The target is a UPF0033 domain-containing protein from Archaea: MTTLNVDSRGTACPGPITDLIRAYKKAQNGDLIVLVANDPGAVPDSKAWCERTKNEFVGSKDVESAFEITIRVTGKKA

The starting binder is a nanobody, numbered sequentially along its chain: QVQLVESGGGSVQAGGSLRLSCAASGVGDSLDREGWFRQAPGKQREFVAAIYWNYGKTYYADSVKGRFTITRDNAKNTMYLQMDSLKPEDTAVYYCNAFNFIGPDDFYKYWGQGTQVTVSS

The two are predicted to dock like this:
């Protein structure tokens, strides 16, 4: 089980989701992706992405001037 | 090719209302998310609202919650942003956008050209 840390601070929409998808391509089921972004839209976009791709949106929290988004990878096939 | 065209921008007094439209063309069944962002002079782009086509969920930035309403007319492939109780702080160029999270090339993003909204005090 690996935690993939993705720092997308300083990017505007849709930079955070682009970075999330790039990390997801490297991930395996059971991995955790922790995405940090300044764009508040990254939170609902990540949630919608998880619903669309069958991954677990663990949660989000405000961190100093940013949003920290945690995703459990569950949607990878075989 | 998806194209997004905004309309409905303009000038209004504080407390007034405007309705923005975002007409999409070239849309198949591939769009997952449509939304609005805005950019005021000297500021970064700011998320305003989004609607997720296949799940029917809407999300609003805290600064517009309760004042703005995003809706979708699937028959017309048009998204709307109803902006009520407008404040001078809402002055910005408003852009519609759309994403596809799954498709032949994974992630597609589309942008409108923007429409100016000016709110006078």
């Amino acid at each position: 089980m690996t935690t993939l840390n993705v720092d997308s601070r300083g990017t505007a929409c849709p930079g955070p989701i682009t970075d999330l998808i790039r990390a997801y391509k490297k991930a395996q089921n059971g991995d955790l992706i922790v995405l940090v972004a300044n764009d508040p839209g990254a939170v609902p976009d990540s949630k919608a992405w998880c619903e669309r791709t069958k991954n677990e949106f663990v949660g989000s929290k405000d961190v100093e001037s940013a949003f920290e988004i945690t995703i459990r990878v569950t949607g990878k096939k075989a | 090719q998806v194209q997004l065209v905004e309309s409905g921008g303009g000038s209004v007094q504080a407390g007034g209302s405007l309705r923005l439209s975002c007409a999409a063309s070239g849309v198949g069944d591939s769009l997952d998310r449509e939304g609005w962002f805005r950019q005021a002079p000297g500021k970064q782009r700011e998320f305003v609202a989004a609607i997720y086509w296949n799940y029917g969920k809407t999300y609003y930035a805290d600064s517009v919650k309760g004042r703005f309403t995003i809706t979708r007319d699937n028959a017309k492939n048009t998204m709307y942003l109803q902006m009520d109780s407008l404040k001078p702080e809402d002055t910005a160029v408003y852009y519609c956008n759309a994403f596809n999270f799954i498709g032949p090339d994974d992630f597609y993003k589309y942008w409108g050209q923007g429409t100016q909204v000016t709110v006078s005090s």

Every structure and binding outcome here is a computational prediction rather than a measurement.

Q: Does Y52I+N54W+Y59V+F99Q make the binder stick better than the reference, the best design so far?

A: No, predicted binding is far worse. In the starting design, CDR2's Y52 hydrogen-bonds to target D45, Y59 rests on target P44, and CDR3's F99 meets target P14. These aromatic rings all go, but the variant has no reliable pose to show which swap matters.

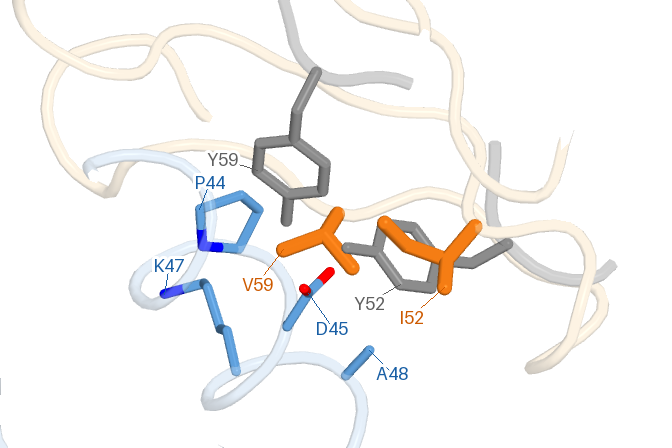
Y52I and Y59V near target P44, D45, K47 and A48, with old side chains gray, new ones orange and target residues blue. The close-ups each come from a single predicted structure, whose polar contacts are dashed; a bond that most other predictions lack is treated as absent in the text.

Q: Would dropping Y55T+K57S+F99L+D106E mean missing a better binder?

A: No, it is predicted to bind about the same. The smaller T55 and L99 give up packing against target E51 and P14, respectively, while positions 57 and 106 hardly engage. Framework F37 gains target C13, which may compensate.

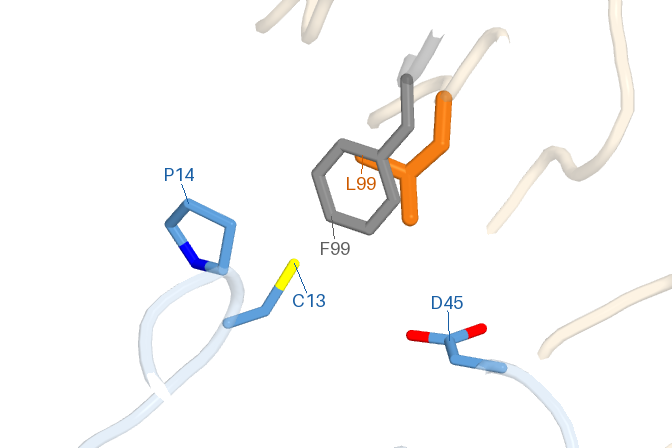
F99L beside target C13, P14 and D45.

Q: Would R33I+F99W help or hurt the interaction?

A: Hurt, and badly, in the prediction. Isoleucine cannot keep the salt bridge from CDR1's R33 to target D45, and tryptophan may be too bulky near target P14. With no trustworthy pose, both explanations are guesses.

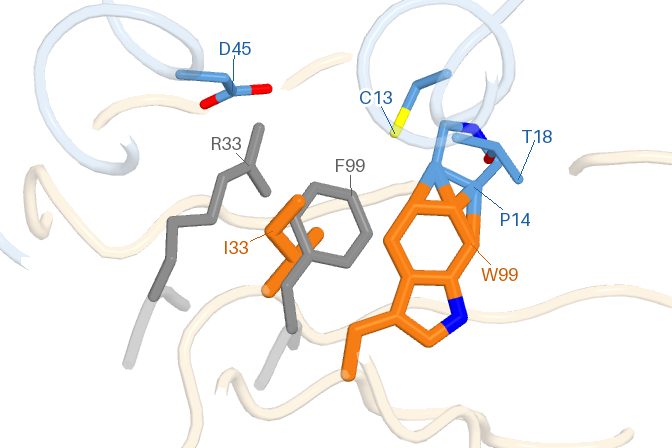
F99W and R33I near target C13, P14, T18 and D45.

Q: Is binding worse or better with D32N+I102G?

A: Worse, as modelled. Asparagine lacks the charge that pairs binder D32 with target R52, and glycine removes the side chain lying against target R52 and T53. Either loss could matter, but the variant cannot be placed confidently.

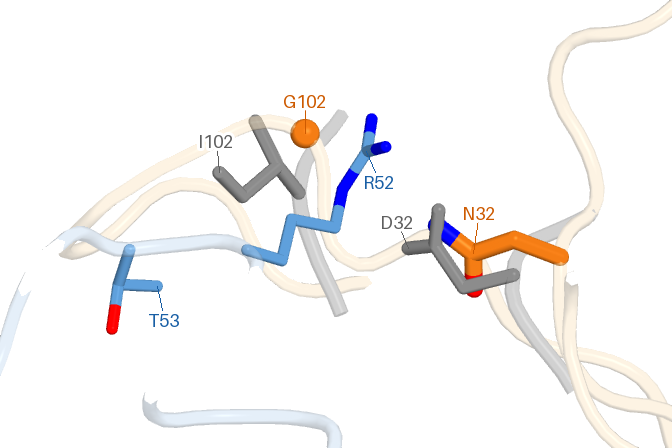
I102G and D32N beside target R52 and T53.

Q: Would G28T+K109T be worth keeping?

A: Yes, predicted binding improves, and this becomes the reference. CDR1 position 28 stays clear of the target, and CDR3 position 109 only brushes target P14 before and after. Binder F37 gains target C13, but the swaps' own contacts do not explain the improvement.

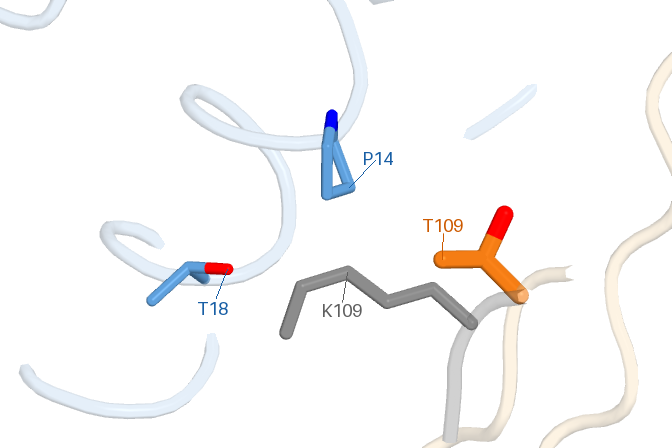
K109T near target P14 and T18.

Q: Would Y52M+N54R+P104A+D105E bind any differently from the reference?

A: Yes, more strongly by prediction, so all four swaps carry forward. M52 abandons tyrosine's hydrogen bonds to target D45 but stays on target A48, while binder F47 and A50 settle against target P44. In CDR3, A104 preserves proline's contacts, and the longer E105 reaches target Y24 as well as K25. R54 makes no lasting contact. Better packing may outweigh the lost bonds, though no swap is isolated.

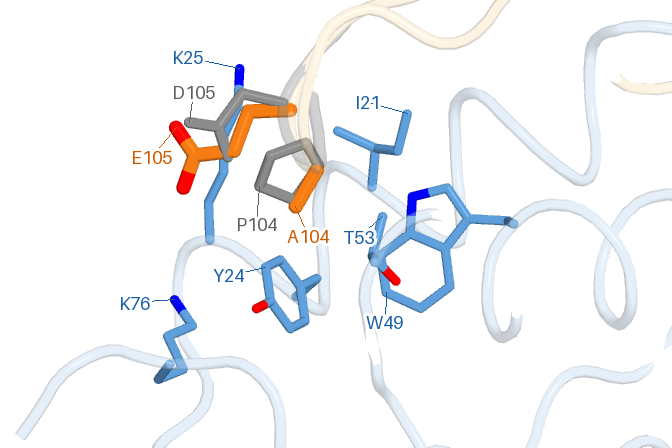
P104A and D105E among target I21, Y24, K25, W49, T53 and K76.

Q: Does F101Y+G103S make the binder stick better?

A: No, predicted binding stays roughly level. CDR3's Y101 keeps the ring against target A48, W49 and R52, adding contact with I17 and a hydrogen bond to the D45 backbone. Binder S103 only grazes the target. Extra contacts need not bring a gain.

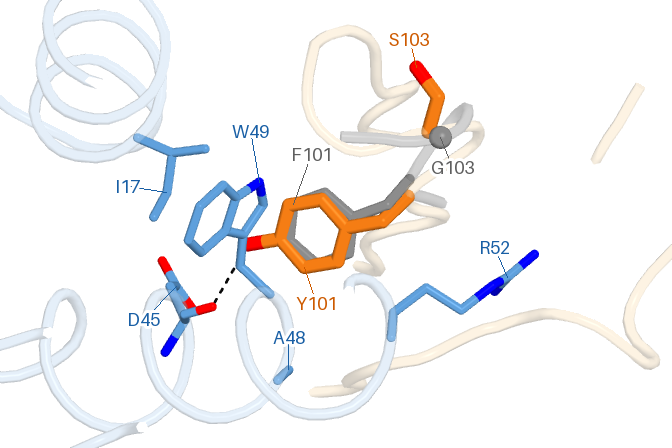
F101Y and G103S near target I17, D45, A48, W49 and R52.

Q: Would leaving out A50F+G103Y mean missing a better binder?

A: No, modelled binding declines. CDR2's F50 spreads beyond target P44 to G41 and D45, but binder F47 loses P44, suggesting crowding. Y103, like glycine, scarcely reaches target T53, so its bulk buys no packing.

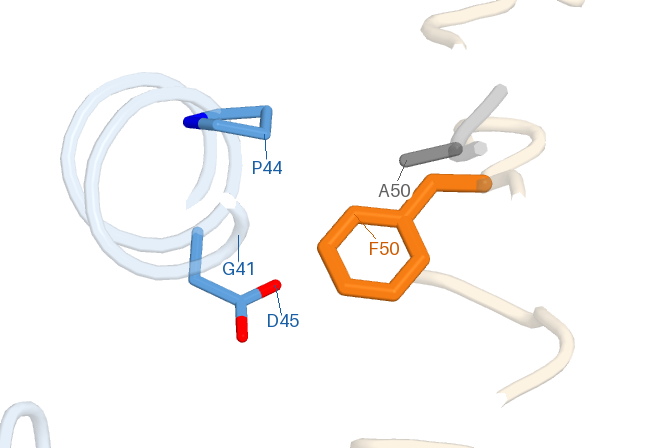
A50F against target G41, P44 and D45.

Q: Would N97Y+F99Y help or hurt?

A: Hurt, according to the prediction. CDR3's Y97 now presses on target C13, and Y99 adds a hydrogen bond to target D45 while keeping phenylalanine's contacts. Framework R45 also bonds to the target C13 backbone. These gains leave the decline unexplained.

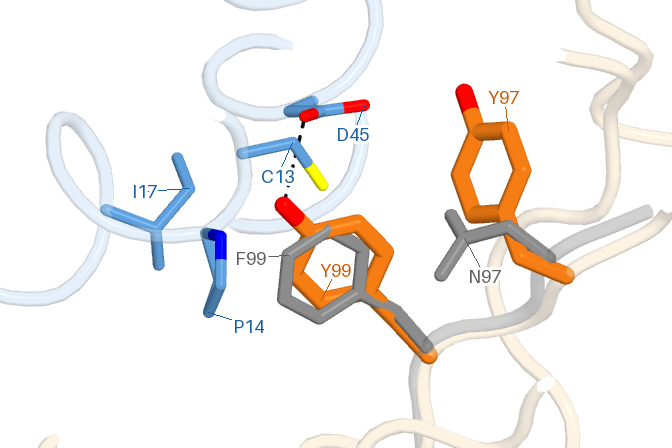
F99Y and N97Y near target C13, P14, I17 and D45.

Q: Is binding worse or better with F101Y+G103K?

A: Predicted binding is worse. Y101 repeats the contacts it made alongside S103, and K103 just skims target T53. Only position 103 separates these two variants, so lysine appears less suitable than serine, perhaps because of its length or its charge near target R52.

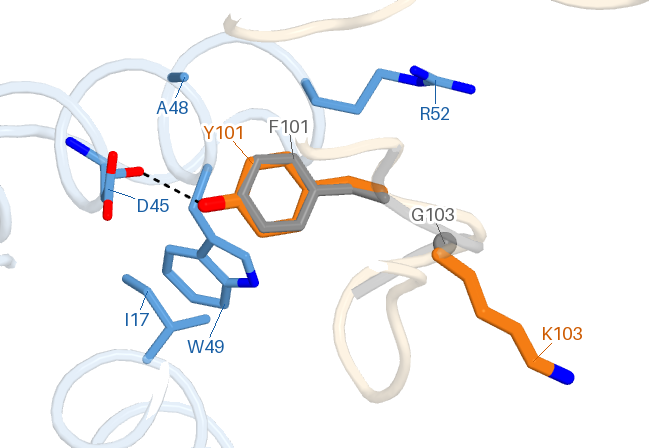
F101Y and G103K near target I17, D45, A48, W49 and R52.

Q: If M52L+F99L were adopted, would it be worth keeping?

A: Yes, computed binding improves, making this the reference. L52 lies against target K47 as well as A48, and its branched, nonpolar side chain plausibly suits that helix surface. L99 retains target D45 but releases C13, P14 and I17. Neither swap can be credited alone.

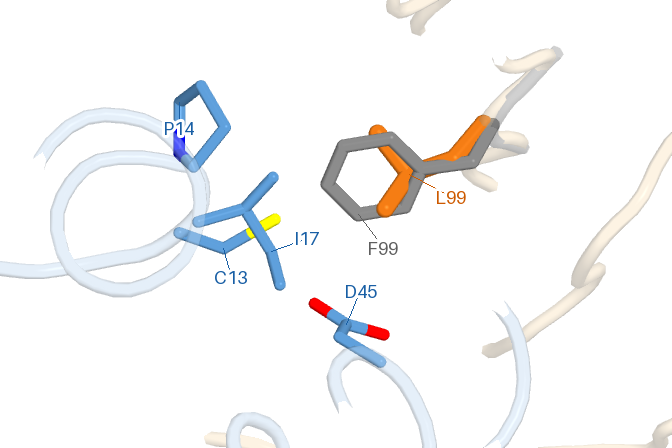
F99L beside target C13, P14, I17 and D45.

Q: Would L52Y+F107L change how the binder holds the target?

A: Yes, the predicted hold is weaker. Y52 regains its hydrogen bonds to target D45, but binder F47 and A50 lose target P44, and binder R54 approaches the like-charged target R52. In CDR3, L107 keeps target P14 and I17 but misses I21. The tyrosine may be displacing its neighbors.

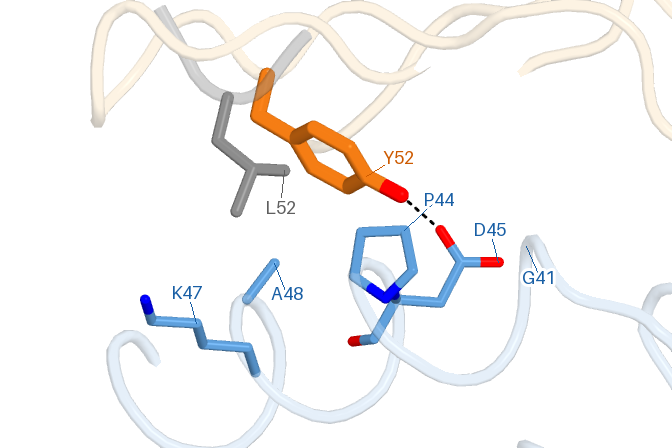
L52Y near target G41, P44, D45, K47 and A48.

Q: Does E105Y+F107M make the binder stick better?

A: No, expected binding hardly moves. Y105 still lies against target Y24 and K25 and adds a hydrogen bond to K76, while M107 trades target I21 for T18. Position 105 apparently needs no negative charge, and 107 no ring.

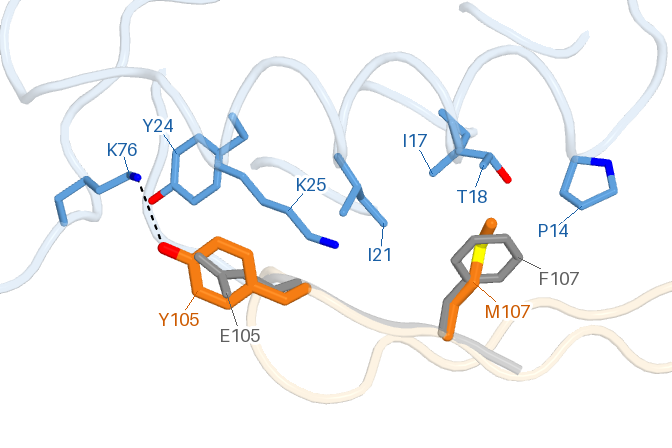
E105Y and F107M among target P14, I17, T18, I21, Y24, K25 and K76.

Q: Would dropping R33S+Y55T mean missing a better binder?

A: No, predicted binding is about equal. S33 replaces the salt bridge to target D45 with a hydrogen bond, and T55 again loosens contact with target E51. A small polar group may be enough at 33.

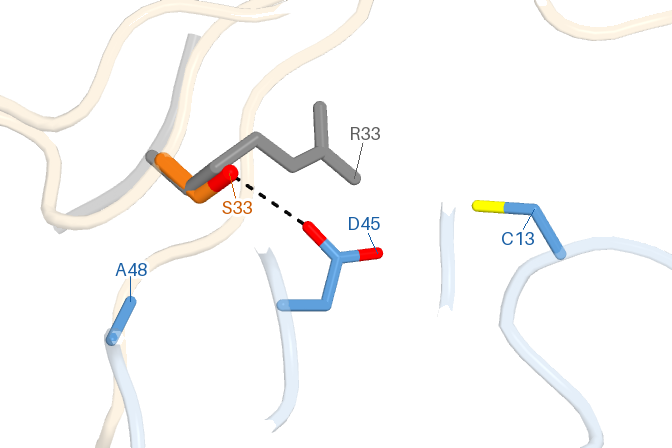
R33S near target C13, D45 and A48.

Q: Would L52Y+N97D help or hurt?

A: Hurt, in the model. D97, like asparagine, only brushes target C13. Y52 bonds to target D45, and once more binder F47 and A50 leave target P44 while binder R54 nears target R52. Seeing this pattern with a different partner swap points toward the tyrosine.

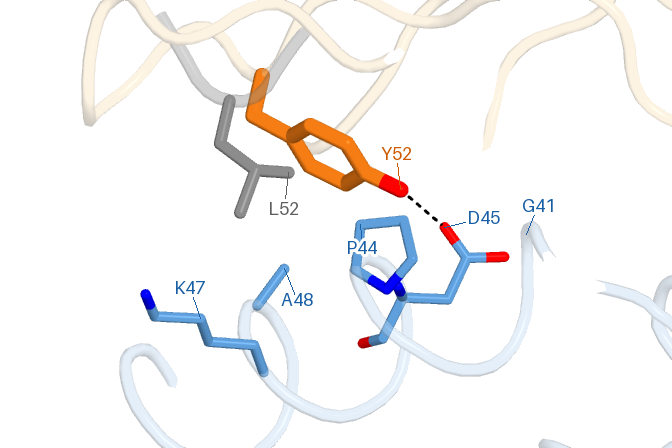
L52Y beside target G41, P44, D45, K47 and A48.

Q: Is binding worse or better with Y55R+F107I?

A: Neither; predicted binding is essentially unchanged. R55 loses target E51 despite their opposite charges. I107 lets go of target P14 but keeps I17 and I21, which may be sufficient hydrophobic contact.

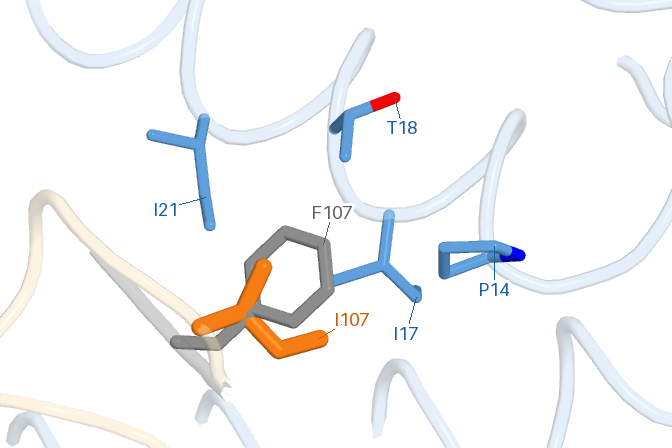
F107I near target P14, I17, T18 and I21.

Q: Would F101K+A104T be worth keeping?

A: No, predicted binding falls steeply. K101 loses the ring's packing on target A48, W49 and R52, and the backbone hydrogen bond to R52. T104 loses target Y24 and T53 and the backbone bond to W49. A charged lysine probably suits this site poorly, though the branched threonine may also disturb the loop.

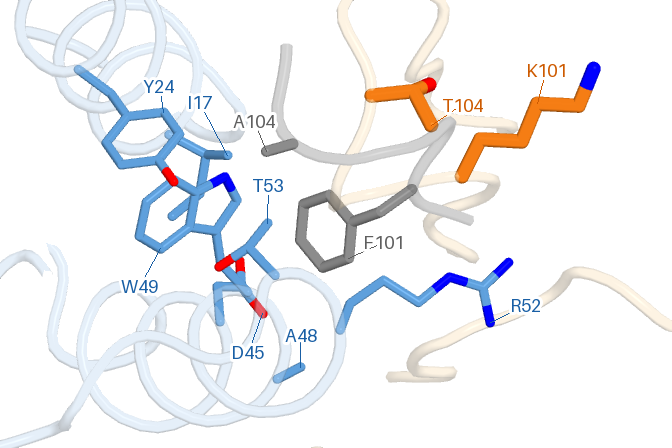
F101K and A104T near target I17, Y24, D45, A48, W49, R52 and T53.

Q: Would D32G+Y55A+G103D+F107T bind any differently from the reference?

A: Yes, more weakly by prediction. G32 forfeits the salt bridge to target R52, and the small, polar T107 keeps only I21 of the target's hydrophobic patch. A55 retreats from target E51, and D103 adds no real contact. The losses at 32 and 107 are plausible causes, but neither is isolated.

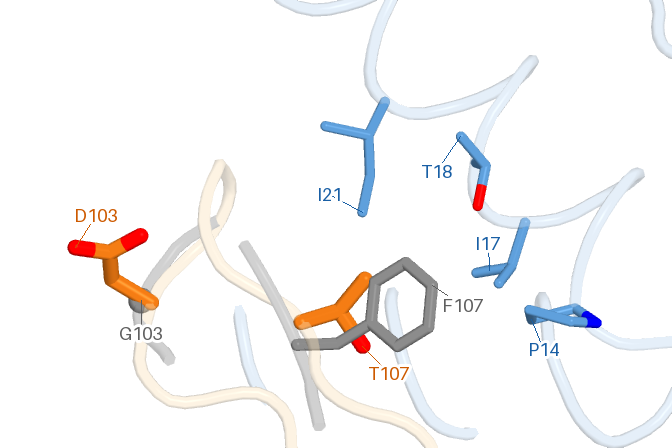
F107T and G103D near target P14, I17, T18 and I21.

The best design overall carries G28T+Y52L+N54R+F99L+P104A+D105E+K109T. It has a confidently modelled interface and is predicted to bind far better than the start.

Its sequence is: QVQLVESGGGSVQAGGSLRLSCAASGVTDSLDREGWFRQAPGKQREFVAAILWRYGKTYYADSVKGRFTITRDNAKNTMYLQMDSLKPEDTAVYYCNALNFIGAEDFYTYWGQGTQVTVSS

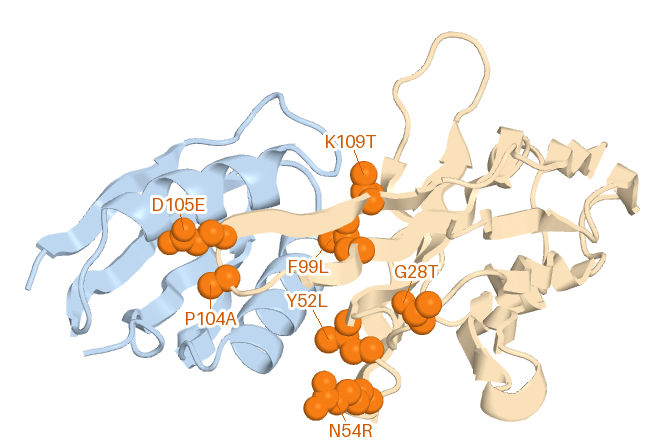
The final complex, with the target pale blue, the binder pale orange and side chains that differ from the start as orange spheres.

For this target, the predictions favor close nonpolar packing along the helices. In CDR3, that means an aromatic ring at 101 against target A48, W49 and R52, and a sizeable hydrophobic residue at 107 near target I17 and I21. Alanine or proline at 104 keeps the backbone bond to target W49, while glutamate or tyrosine at 105 covers target Y24 and K25. Leucine suits binder 52 and 99, and a small A50 leaves room for binder F47 to share target P44 with it and Y59. Framework F37 and W111 cover target C13.

The favored polar contacts are binder D32 with target R52, and arginine or serine at binder 33 with target D45. Position 55 tolerates varied side chains. The predictions argue against extra bulk at binder 50, a return to tyrosine at 52, lysine at 101, and large or charged residues at 103, though these swaps were always tested alongside others. Added hydrogen bonds to target D45 are no reliable route to better predicted binding, especially when neighboring packing is lost.